# Minibinder design against a Fulvivirga DinB family protein

The site on this DinB family protein from Fulvivirga posed a problem of mixed chemistry. Aromatic and aliphatic side chains lay among histidines and charged groups, spread over helices and loops, so a 63-residue minibinder had to cover greasy surface without stranding polar groups. All structures and outcomes here were computed, and none was measured.

Target sequence: MTRETQTLIANQLSKLQDKVGEFISFFQQDLSFDTMIYTHWSARNVLGHITFWHESFACNLLDLIQNRPPNPLRGKLSEVNKMSVETTRHVSVDMLIERLKAAQKIIDIHIFNTDISIIPYKKGSRSYTRLEHLEIVEAHIKRHLKDLNKAF

Starting binder: MPKEVEKQLFNIDKKTARKIAEKYGPEYLVEVFDYGMPTPSEQEAIIKVLREYGLEEEAKEVE

Here is the predicted structure of the unmutated complex.
Amino acid sequence: MTRETQTLIANQLSKLQDKVGEFISFFQQDLSFDTMIYTHWSARNVLGHITFWHESFACNLLDLIQNRPPNPLRGKLSEVNKMSVETTRHVSVDMLIERLKAAQKIIDIHIFNTDISIIPYKKGSRSYTRLEHLEIVEAHIKRHLKDLNKAF
Amino acid sequence: MPKEVEKQLFNIDKKTARKIAEKYGPEYLVEVFDYGMPTPSEQEAIIKVLREYGLEEEAKEVE
């Protein structure tokens, strides 16, 4: 890996780390997280949804590092997003924060591995480079955080 | 997916969805939804534009 490429990954990883930190800090406030942010999702559901996708990213990365086939989420995206809420609905805010932190730690440790260039997402004809994956995930969290802040 | 559409995955509102529908056909919004990481608000924008074009089956698929 070139020094320039390592710098680009480090810069984008730093942006993701900052956004994850901001997102976690939102949920460490004394607020009612049962407040509805979207028609069918509360703030707490958004935390579960983000945690679920972050774990998928971390798990796919870890599988590639361990020379195992990754297992990206499958099926219609609206159904995967429903599942992300349903499977996390009864998990406490504190536990979801800990799971999100653990997933981010896996990404922090392994994203610089030179043997990994393409990390599967969920679907489609295009997988993302690790730089693109970091960018898209950071932007996704940023957009949810904007909606959370607007609702409170 | 065209690169110009990929850049819009970070900012899907009704205006952006209409532009994509005009250029690539409204049915293509189902692929845009499945490829990106849309929020529920962005999903709703896509559904509304699909319904503006009378594509109810496609709108239900995104729902």

In the starting model, binder Phe10 lay against target Ile136 and Ala139, and binder Met37 against target Tyr121, Ile136 and His140. Binder Glu6 and Glu42 formed salt bridges with target Arg126 and Arg143, respectively. In each round, a script applied several swaps to the parent, the best binder up to that point. Swaps always name binder residues.

Round 1. For the Glu6Asn + Phe33Lys + Thr39Gln + Glu63Asp variant, predicted affinity fell far below the parent's. Binder Glu6 had paired with target Arg126, Phe33 had rested on target Leu77 and Ser78, and Thr39 on target Arg143 and His144, while Glu63 only grazed the target. Removing a charge pair and putting lysine beside a leucine could both have hurt, but the variant could not be placed reliably. The starting design remained the parent.

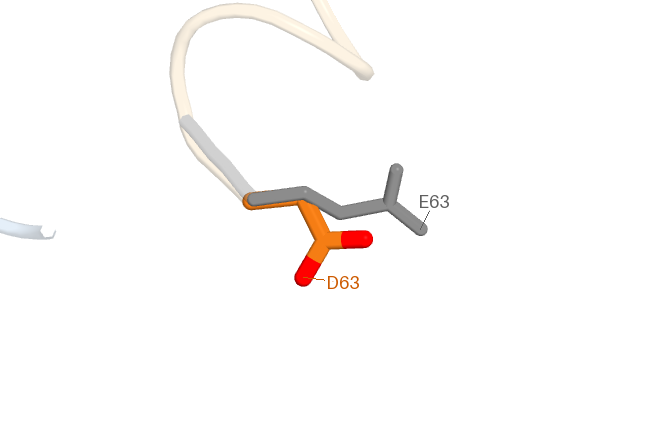
Glu63Asp, with no target residue near enough to draw; close-ups show the old side chain in gray, the new one in orange and target residues in blue. Dashes in these pictures mark polar contacts in a single prediction; a bond that most other predictions lack is treated as absent in the text.

Round 2. When Asp34Glu + Pro40Glu was introduced, the modelled complex was much weaker, with no dependable pose, and the swaps were dropped. Binder Asp34 had only brushed target Leu77 and Lys122, whereas Pro40, in the binder's fourth helix, lay against target Tyr38 and Trp41. Proline's ring suits aromatic faces, and a flexible, charged glutamate was plausibly a poor substitute.

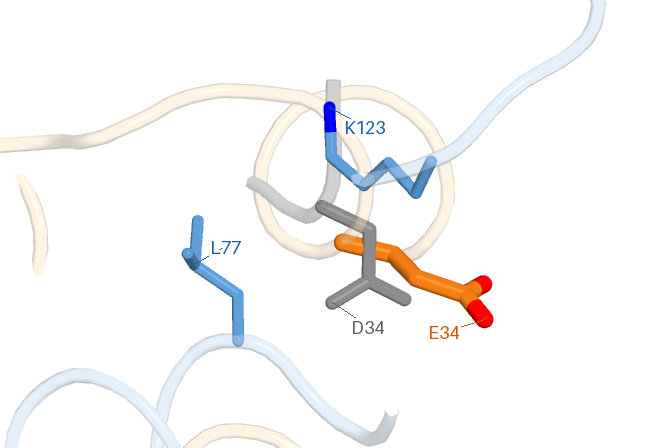
Asp34Glu with target Leu77 and Lys123.

Round 3. Predicted binding after Pro40Asn + Glu61Arg + Val62Phe + Glu63Val was far weaker, and the parent stayed. Binder Pro40 again gave up its place by the target's aromatic pair. In the fifth helix, Glu61 had lain against target Lys76, where arginine would bring like charges together. Binder Val62 and Glu63 had made only glancing contact. No trustworthy pose emerged to separate these effects.

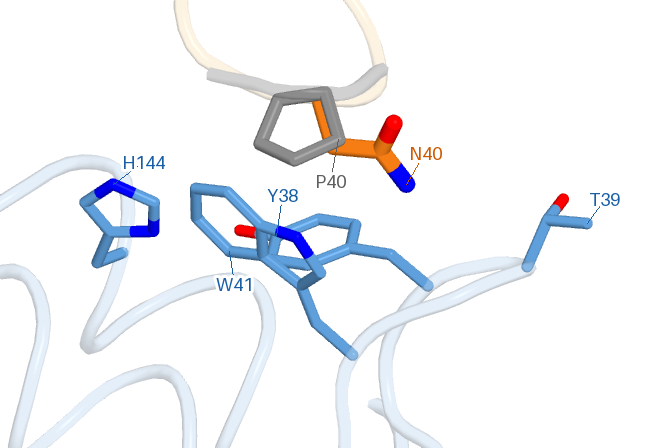
Pro40Asn with target Tyr38, Thr39, Trp41 and His144.

Round 4. In the model, Pro40Ser + Glu42Asp rendered the binder much less sticky toward the target, and was discarded. Serine offered less nonpolar surface than proline to target Tyr38 and Trp41. Aspartate kept the charge of binder Glu42 but, being a carbon shorter, may have reached target Arg143 less easily. Both explanations were inferences, since the variant's position was uncertain.

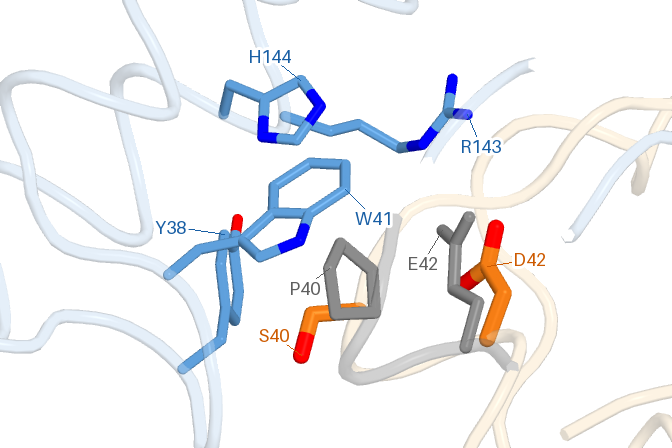
Pro40Ser + Glu42Asp with target Tyr38, Trp41, Arg143 and His144.

Round 5. Pro38Ala + Val62Ile, compared with the parent, was predicted to reduce affinity, and was not kept. Binder Pro38 had leaned on target Leu77 from a loop, while Val62 just skimmed target Ser78. Alanine would shrink that contact and might loosen the loop, although no reliable pose was available to show it.

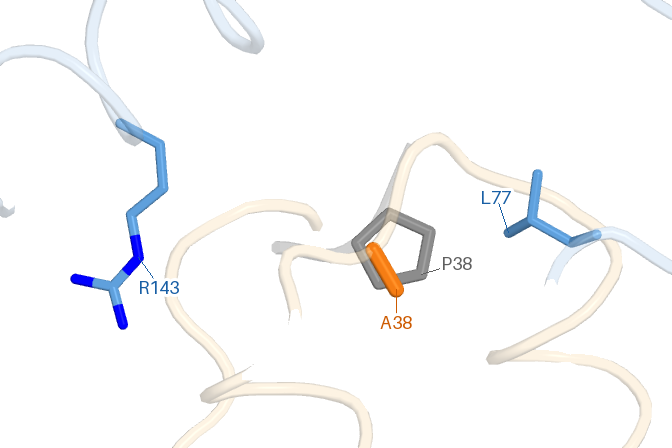
Pro38Ala with target Leu77 and Arg143.

Round 6. For the Asn11Tyr + Phe33Tyr + Met37Asn + Ser41Thr variant, predicted affinity rose sharply, and it became the parent. Binder Asn37 kept methionine's contacts with target Tyr121 and His140 and its backbone hydrogen bond to target Arg143. It left target Ile136, but met target Trp53 and hydrogen-bonded to target Asn81 and Tyr121. An amide can both donate and accept hydrogen bonds, which seemed to suit this partly polar pocket.

Binder Tyr33 still lay on target Leu77 and added a hydrogen bond to the backbone of target Ser78. Binder Tyr11 grazed target Arg143 and Lys146, where asparagine had made no lasting contact, and Thr41 stayed peripheral. Elsewhere, binder Asp34 gained a hydrogen bond to target Ser125, Tyr35 met target Ile136, and the Lys60 backbone bonded to target Lys76. No single swap could be given the credit.

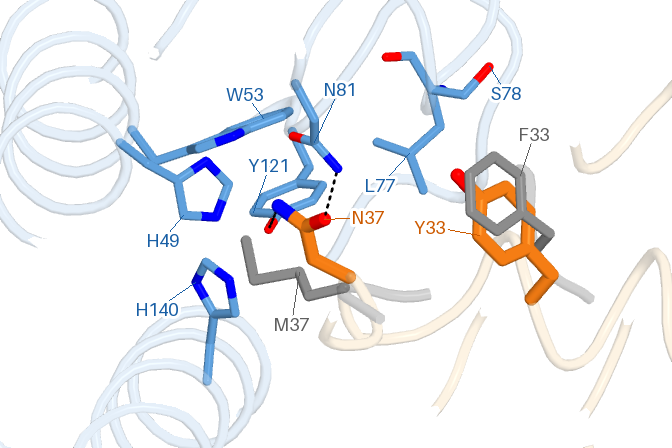
Met37Asn + Phe33Tyr with target Trp53, Leu77, Ser78, Asn81, Tyr121 and His140.

Round 7. When Phe10Ala + Glu42Gln was introduced, the predicted complex was far weaker than the new parent's and could not be positioned with confidence. Alanine removed the binder ring that had covered target Ala139. Glutamine kept the length of binder Glu42 but lacked the charge for its salt bridge with target Arg143. Either loss could have mattered, and neither swap was retained.

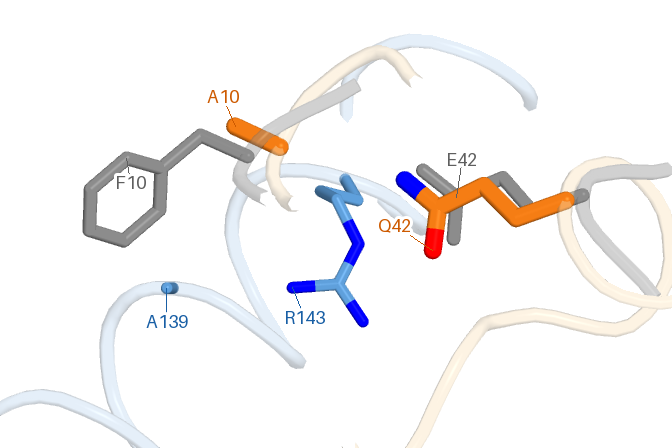
Phe10Ala + Glu42Gln with target Ala139 and Arg143.

Round 8. Computed binding after Asp34Glu + Asn37Ser + Pro40Lys + Glu63Asp was much weaker, so the parent was unchanged. Serine was probably too short to span target Asn81 and Tyr121 as binder Asn37 had, and lysine replaced the ring facing target Tyr38 and Trp41. Binder Asp34 had hydrogen-bonded to target Ser125, and the Glu63 backbone to target Ser78. The variant's own contacts were unresolved.

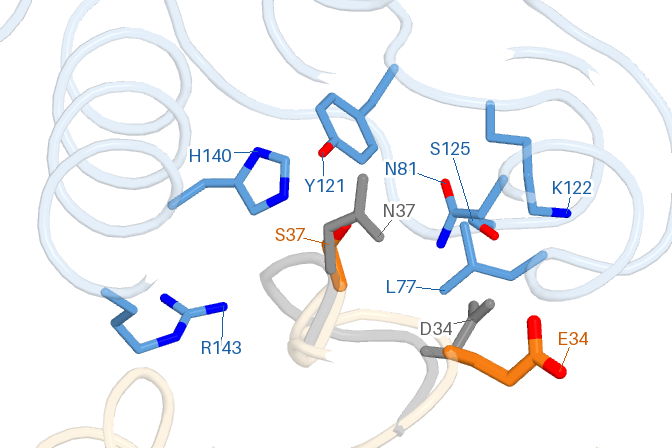
Asn37Ser + Asp34Glu with target Asn81, Tyr121, Ser125, His140 and Arg143.

Round 9. In the prediction, Glu6His + Lys60Arg made the binder stickier toward the target, and both swaps were carried forward. Binder Glu6 no longer had a stable contact in the parent, whereas His6 made a backbone hydrogen bond to target Tyr128. Binder Arg60 kept lysine's backbone bond to target Lys76.

Nearby in the first helix, binder Lys7 now lay against target Glu132 and Ile136 and formed a salt bridge with target Glu135. Binder Phe10 lost its contact with target Ala139, and Tyr35 its contact with target Ile136. The gain may have come from this resettling, perhaps eased by removing an acid near the target's glutamates, but the swaps were not tested separately.

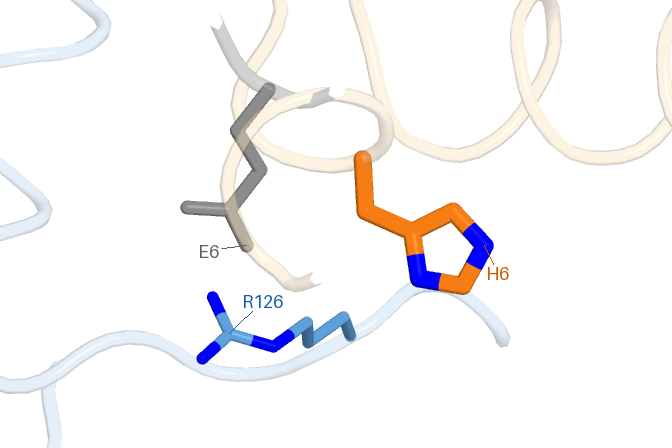
Glu6His with target Arg126.

Round 10. Asn37Met + Arg60Leu + Val62Leu + Glu63Tyr, compared with the parent, was predicted to reduce affinity greatly, and was rejected. Methionine had fitted at binder position 37 in the starting model, but could not reproduce asparagine's side-chain hydrogen bonds to target Asn81 and Tyr121. The binder's tail had met target Lys76 and Ser78 mainly through its backbone, so the effect of its new side chains was unclear, as was the variant's pose.

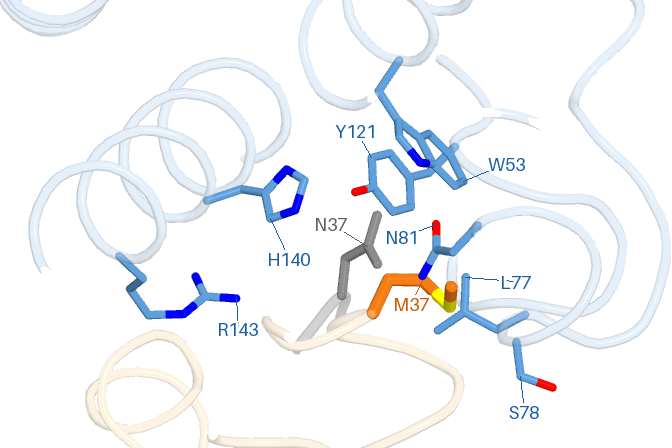
Asn37Met with target Trp53, Asn81, Tyr121, His140 and Arg143.

Round 11. For the Gln8Lys + Tyr11Gln + Asp34Asn + Pro40Ala variant, modelled affinity dropped steeply and no credible pose was found. Binder Gln8 had hydrogen-bonded to target Arg143, which lysine might repel. In this parent, binder Tyr11 lay across target Arg143, Lys146 and Asp147 and hydrogen-bonded to the aspartate. Its ring was removed along with that of Pro40, while binder Asp34 had been only marginally involved. The parent was retained.

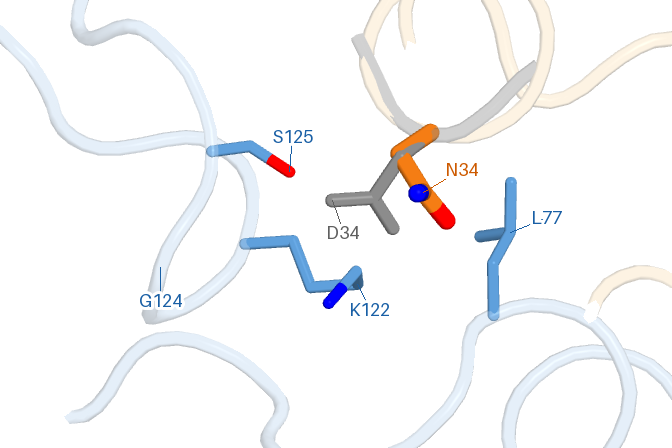
Asp34Asn with target Leu77, Lys122, Gly124 and Ser125.

Round 12. When Lys3Phe + Tyr11Met was introduced, the computed complex was much weaker, and the pair was set aside. Binder Lys3 had scarcely reached target Arg126, which made Tyr11 the likelier source of the loss. Methionine had neither a flat ring to lay against target Arg143 and Lys146 nor a hydroxyl for target Asp147. The pose was too uncertain to confirm this.

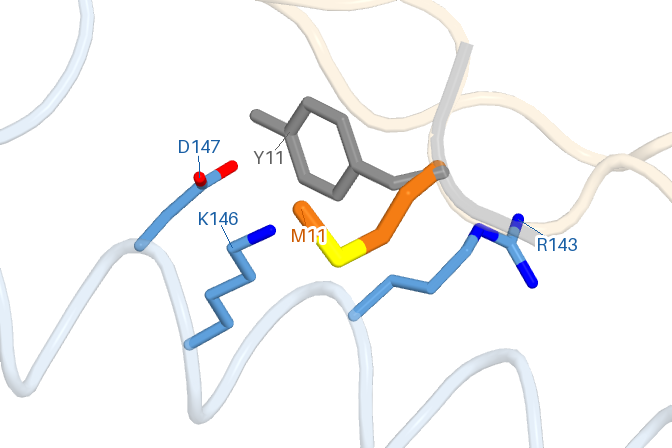
Tyr11Met with target Arg143, Lys146 and Asp147.

Round 13. Predicted binding after Tyr11Phe + Glu42Lys was far weaker, without a settled pose, and the parent stood. Phenylalanine kept the ring at binder position 11 but lacked the hydroxyl to bond with target Asp147. Lysine put a positive charge where binder Glu42 had paired with target Arg143. That reversal might have been enough alone, so the hydroxyl's worth remained open.

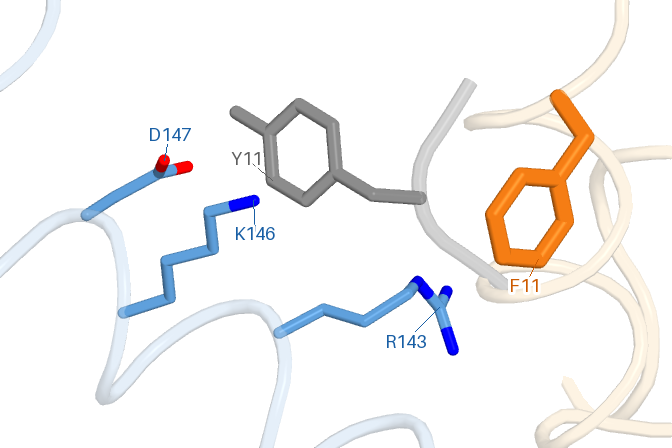
Tyr11Phe with target Arg143, Lys146 and Asp147.

Round 14. In the model, Tyr35Gln + Glu42Asp left the binder far less sticky toward the target, and was not adopted. Binder Tyr35 had rested on target Ser125 and Arg126, with a backbone hydrogen bond to target Tyr128. Glutamine would probably cover less of that loop, and aspartate again shortened the acid facing target Arg143. The variant could not be placed with any certainty.

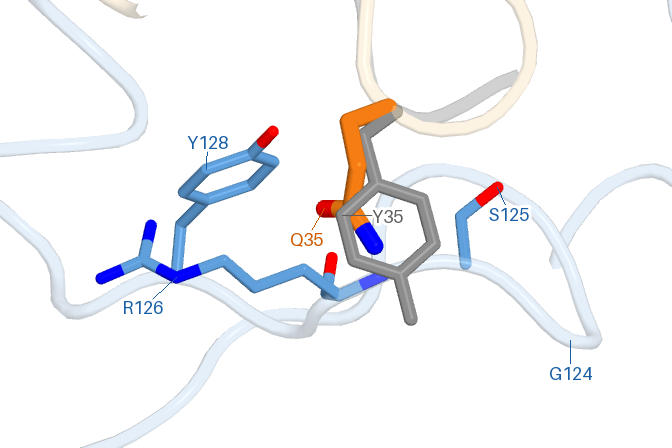
Tyr35Gln with target Gly124, Ser125, Arg126 and Tyr128.

Round 15. Tyr33Phe + Pro40Trp, compared with the parent, was predicted to cut affinity severely, and was dropped with its pose in doubt. The return to phenylalanine removed the binder hydroxyl suited to bonding with the backbone of target Ser78. Tryptophan, though nonpolar, may have been too bulky beside target Tyr38 and Trp41. Together with the earlier swaps at binder position 40, this suggested a need for proline's particular shape.

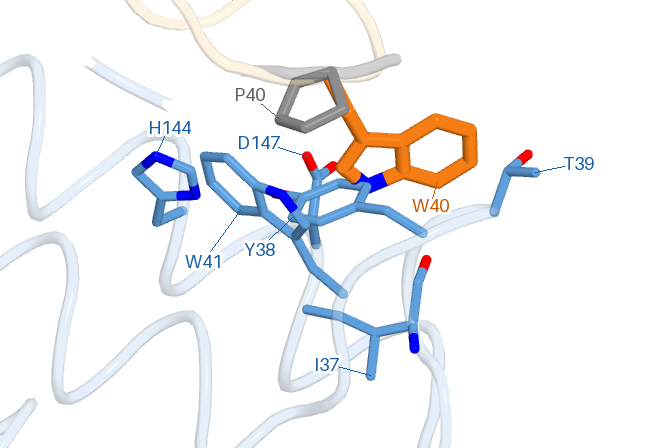
Pro40Trp with target Tyr38, Thr39, Trp41, His144 and Asp147.

Round 16. For the Lys7Leu + Glu42Leu variant, predicted affinity fell heavily, and the parent was kept. Binder Lys7 had lain along target Tyr128, Glu132 and Ile136 while pairing with target Glu135, and binder Glu42 had paired with target Arg143. Leucine could supply nonpolar contact but neither salt bridge, a plausible cause of the loss, though no firm pose was obtained.

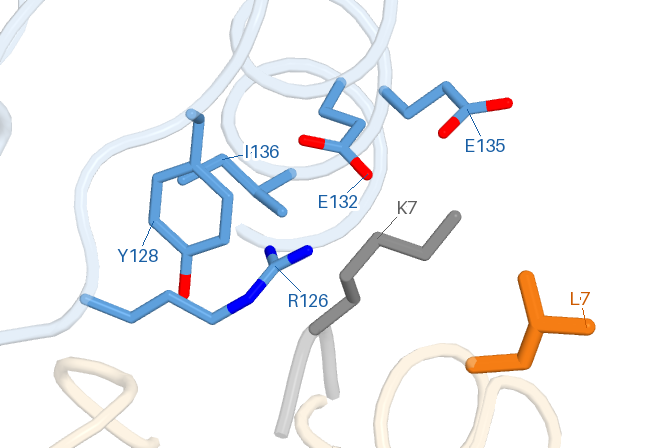
Lys7Leu with target Tyr128, Glu132, Glu135 and Ile136.

Round 17. When Gly36Lys + Gln43Asn + Arg60Leu + Glu61Leu was introduced, the modelled complex was far weaker and its arrangement uncertain, so the swaps were discarded. Binder Gly36 and Gln43 had only skirted target Leu77 and Ser78, respectively, and Arg60 and Glu61 had bonded to target Lys76 through the backbone. These contacts did not explain the result well. Glycine may have allowed a loop shape that lysine could not.

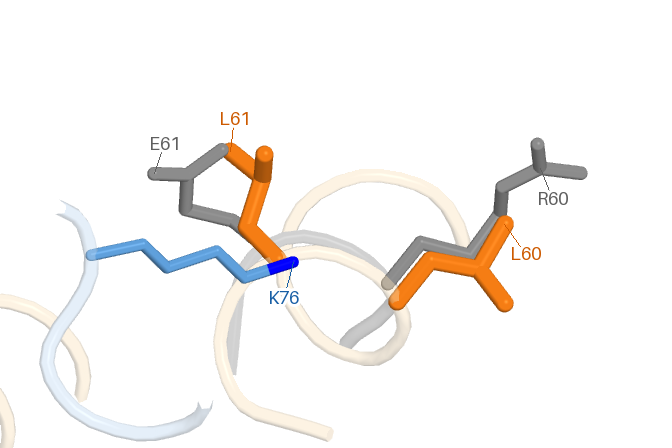
Glu61Leu + Arg60Leu with target Lys76.

Round 18. Computed binding after Phe10Leu + Tyr33Asp + Tyr35Phe + Gln43Met was much weaker, and the parent was left as it was. Aspartate replaced the ring of binder Tyr33 with a charge beside target Leu77, perhaps the costliest change. Phenylalanine kept a ring at binder position 35, which had faced target Ser125 and Arg126, while binder Phe10 and Gln43 had made little contact. Without a reliable pose, the loss could not be apportioned.

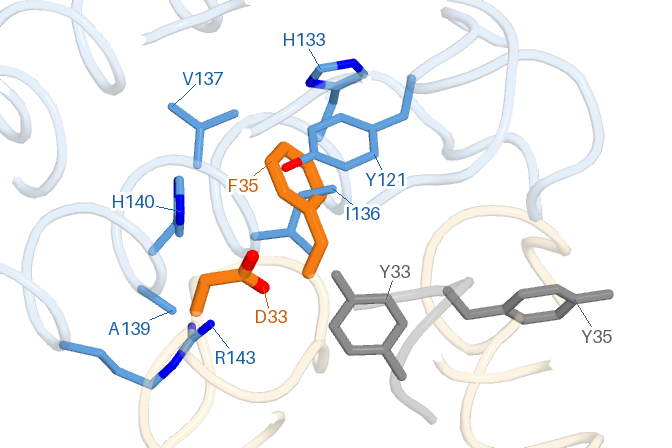
Tyr35Phe + Tyr33Asp with target Tyr121, His133, Ile136, His140 and Arg143.

The best design overall came from round 9 and carried Glu6His + Asn11Tyr + Phe33Tyr + Met37Asn + Ser41Thr + Lys60Arg. It was predicted to bind far better than the starting design, with a confidently modelled interface.

Final binder: MPKEVHKQLFYIDKKTARKIAEKYGPEYLVEVYDYGNPTPTEQEAIIKVLREYGLEEEAREVE

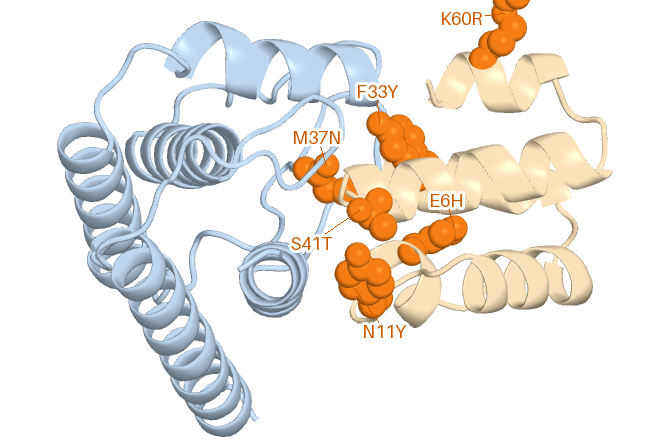
The whole final complex, with the target in pale blue, the binder in pale orange and the side chains that differ from the start as orange spheres.

The predictions favored a binder that combined close packing with matched polar groups, although no swap was tested alone. At the center, they favored a small amide at binder position 37, lying among target Trp53, Tyr121 and His140 and hydrogen-bonding to target Asn81 and Tyr121. Target Arg143 was a hub, met by a full-length acid at binder position 42, by binder Gln8 and Thr39, and by the backbone of binder Asn37.

Around this center, the models favored tyrosine at binder position 33 for target Leu77 and Ser78, at 11 for target Arg143, Lys146 and Asp147, and at 35 for target Ser125 and Arg126. They also favored a compact proline at binder position 40 against target Tyr38 and Trp41, and a long positive side chain at 7 for target Glu135. Binder His6 and the tail contributed mainly backbone hydrogen bonds, so their side-chain needs were less clear.

On these predictions, the changes to avoid were replacing binder Pro40 or Asn37, shortening, neutralizing or reversing the charge of Glu42, putting a charge at position 33, and trading the interface tyrosines or salt bridges for purely nonpolar side chains.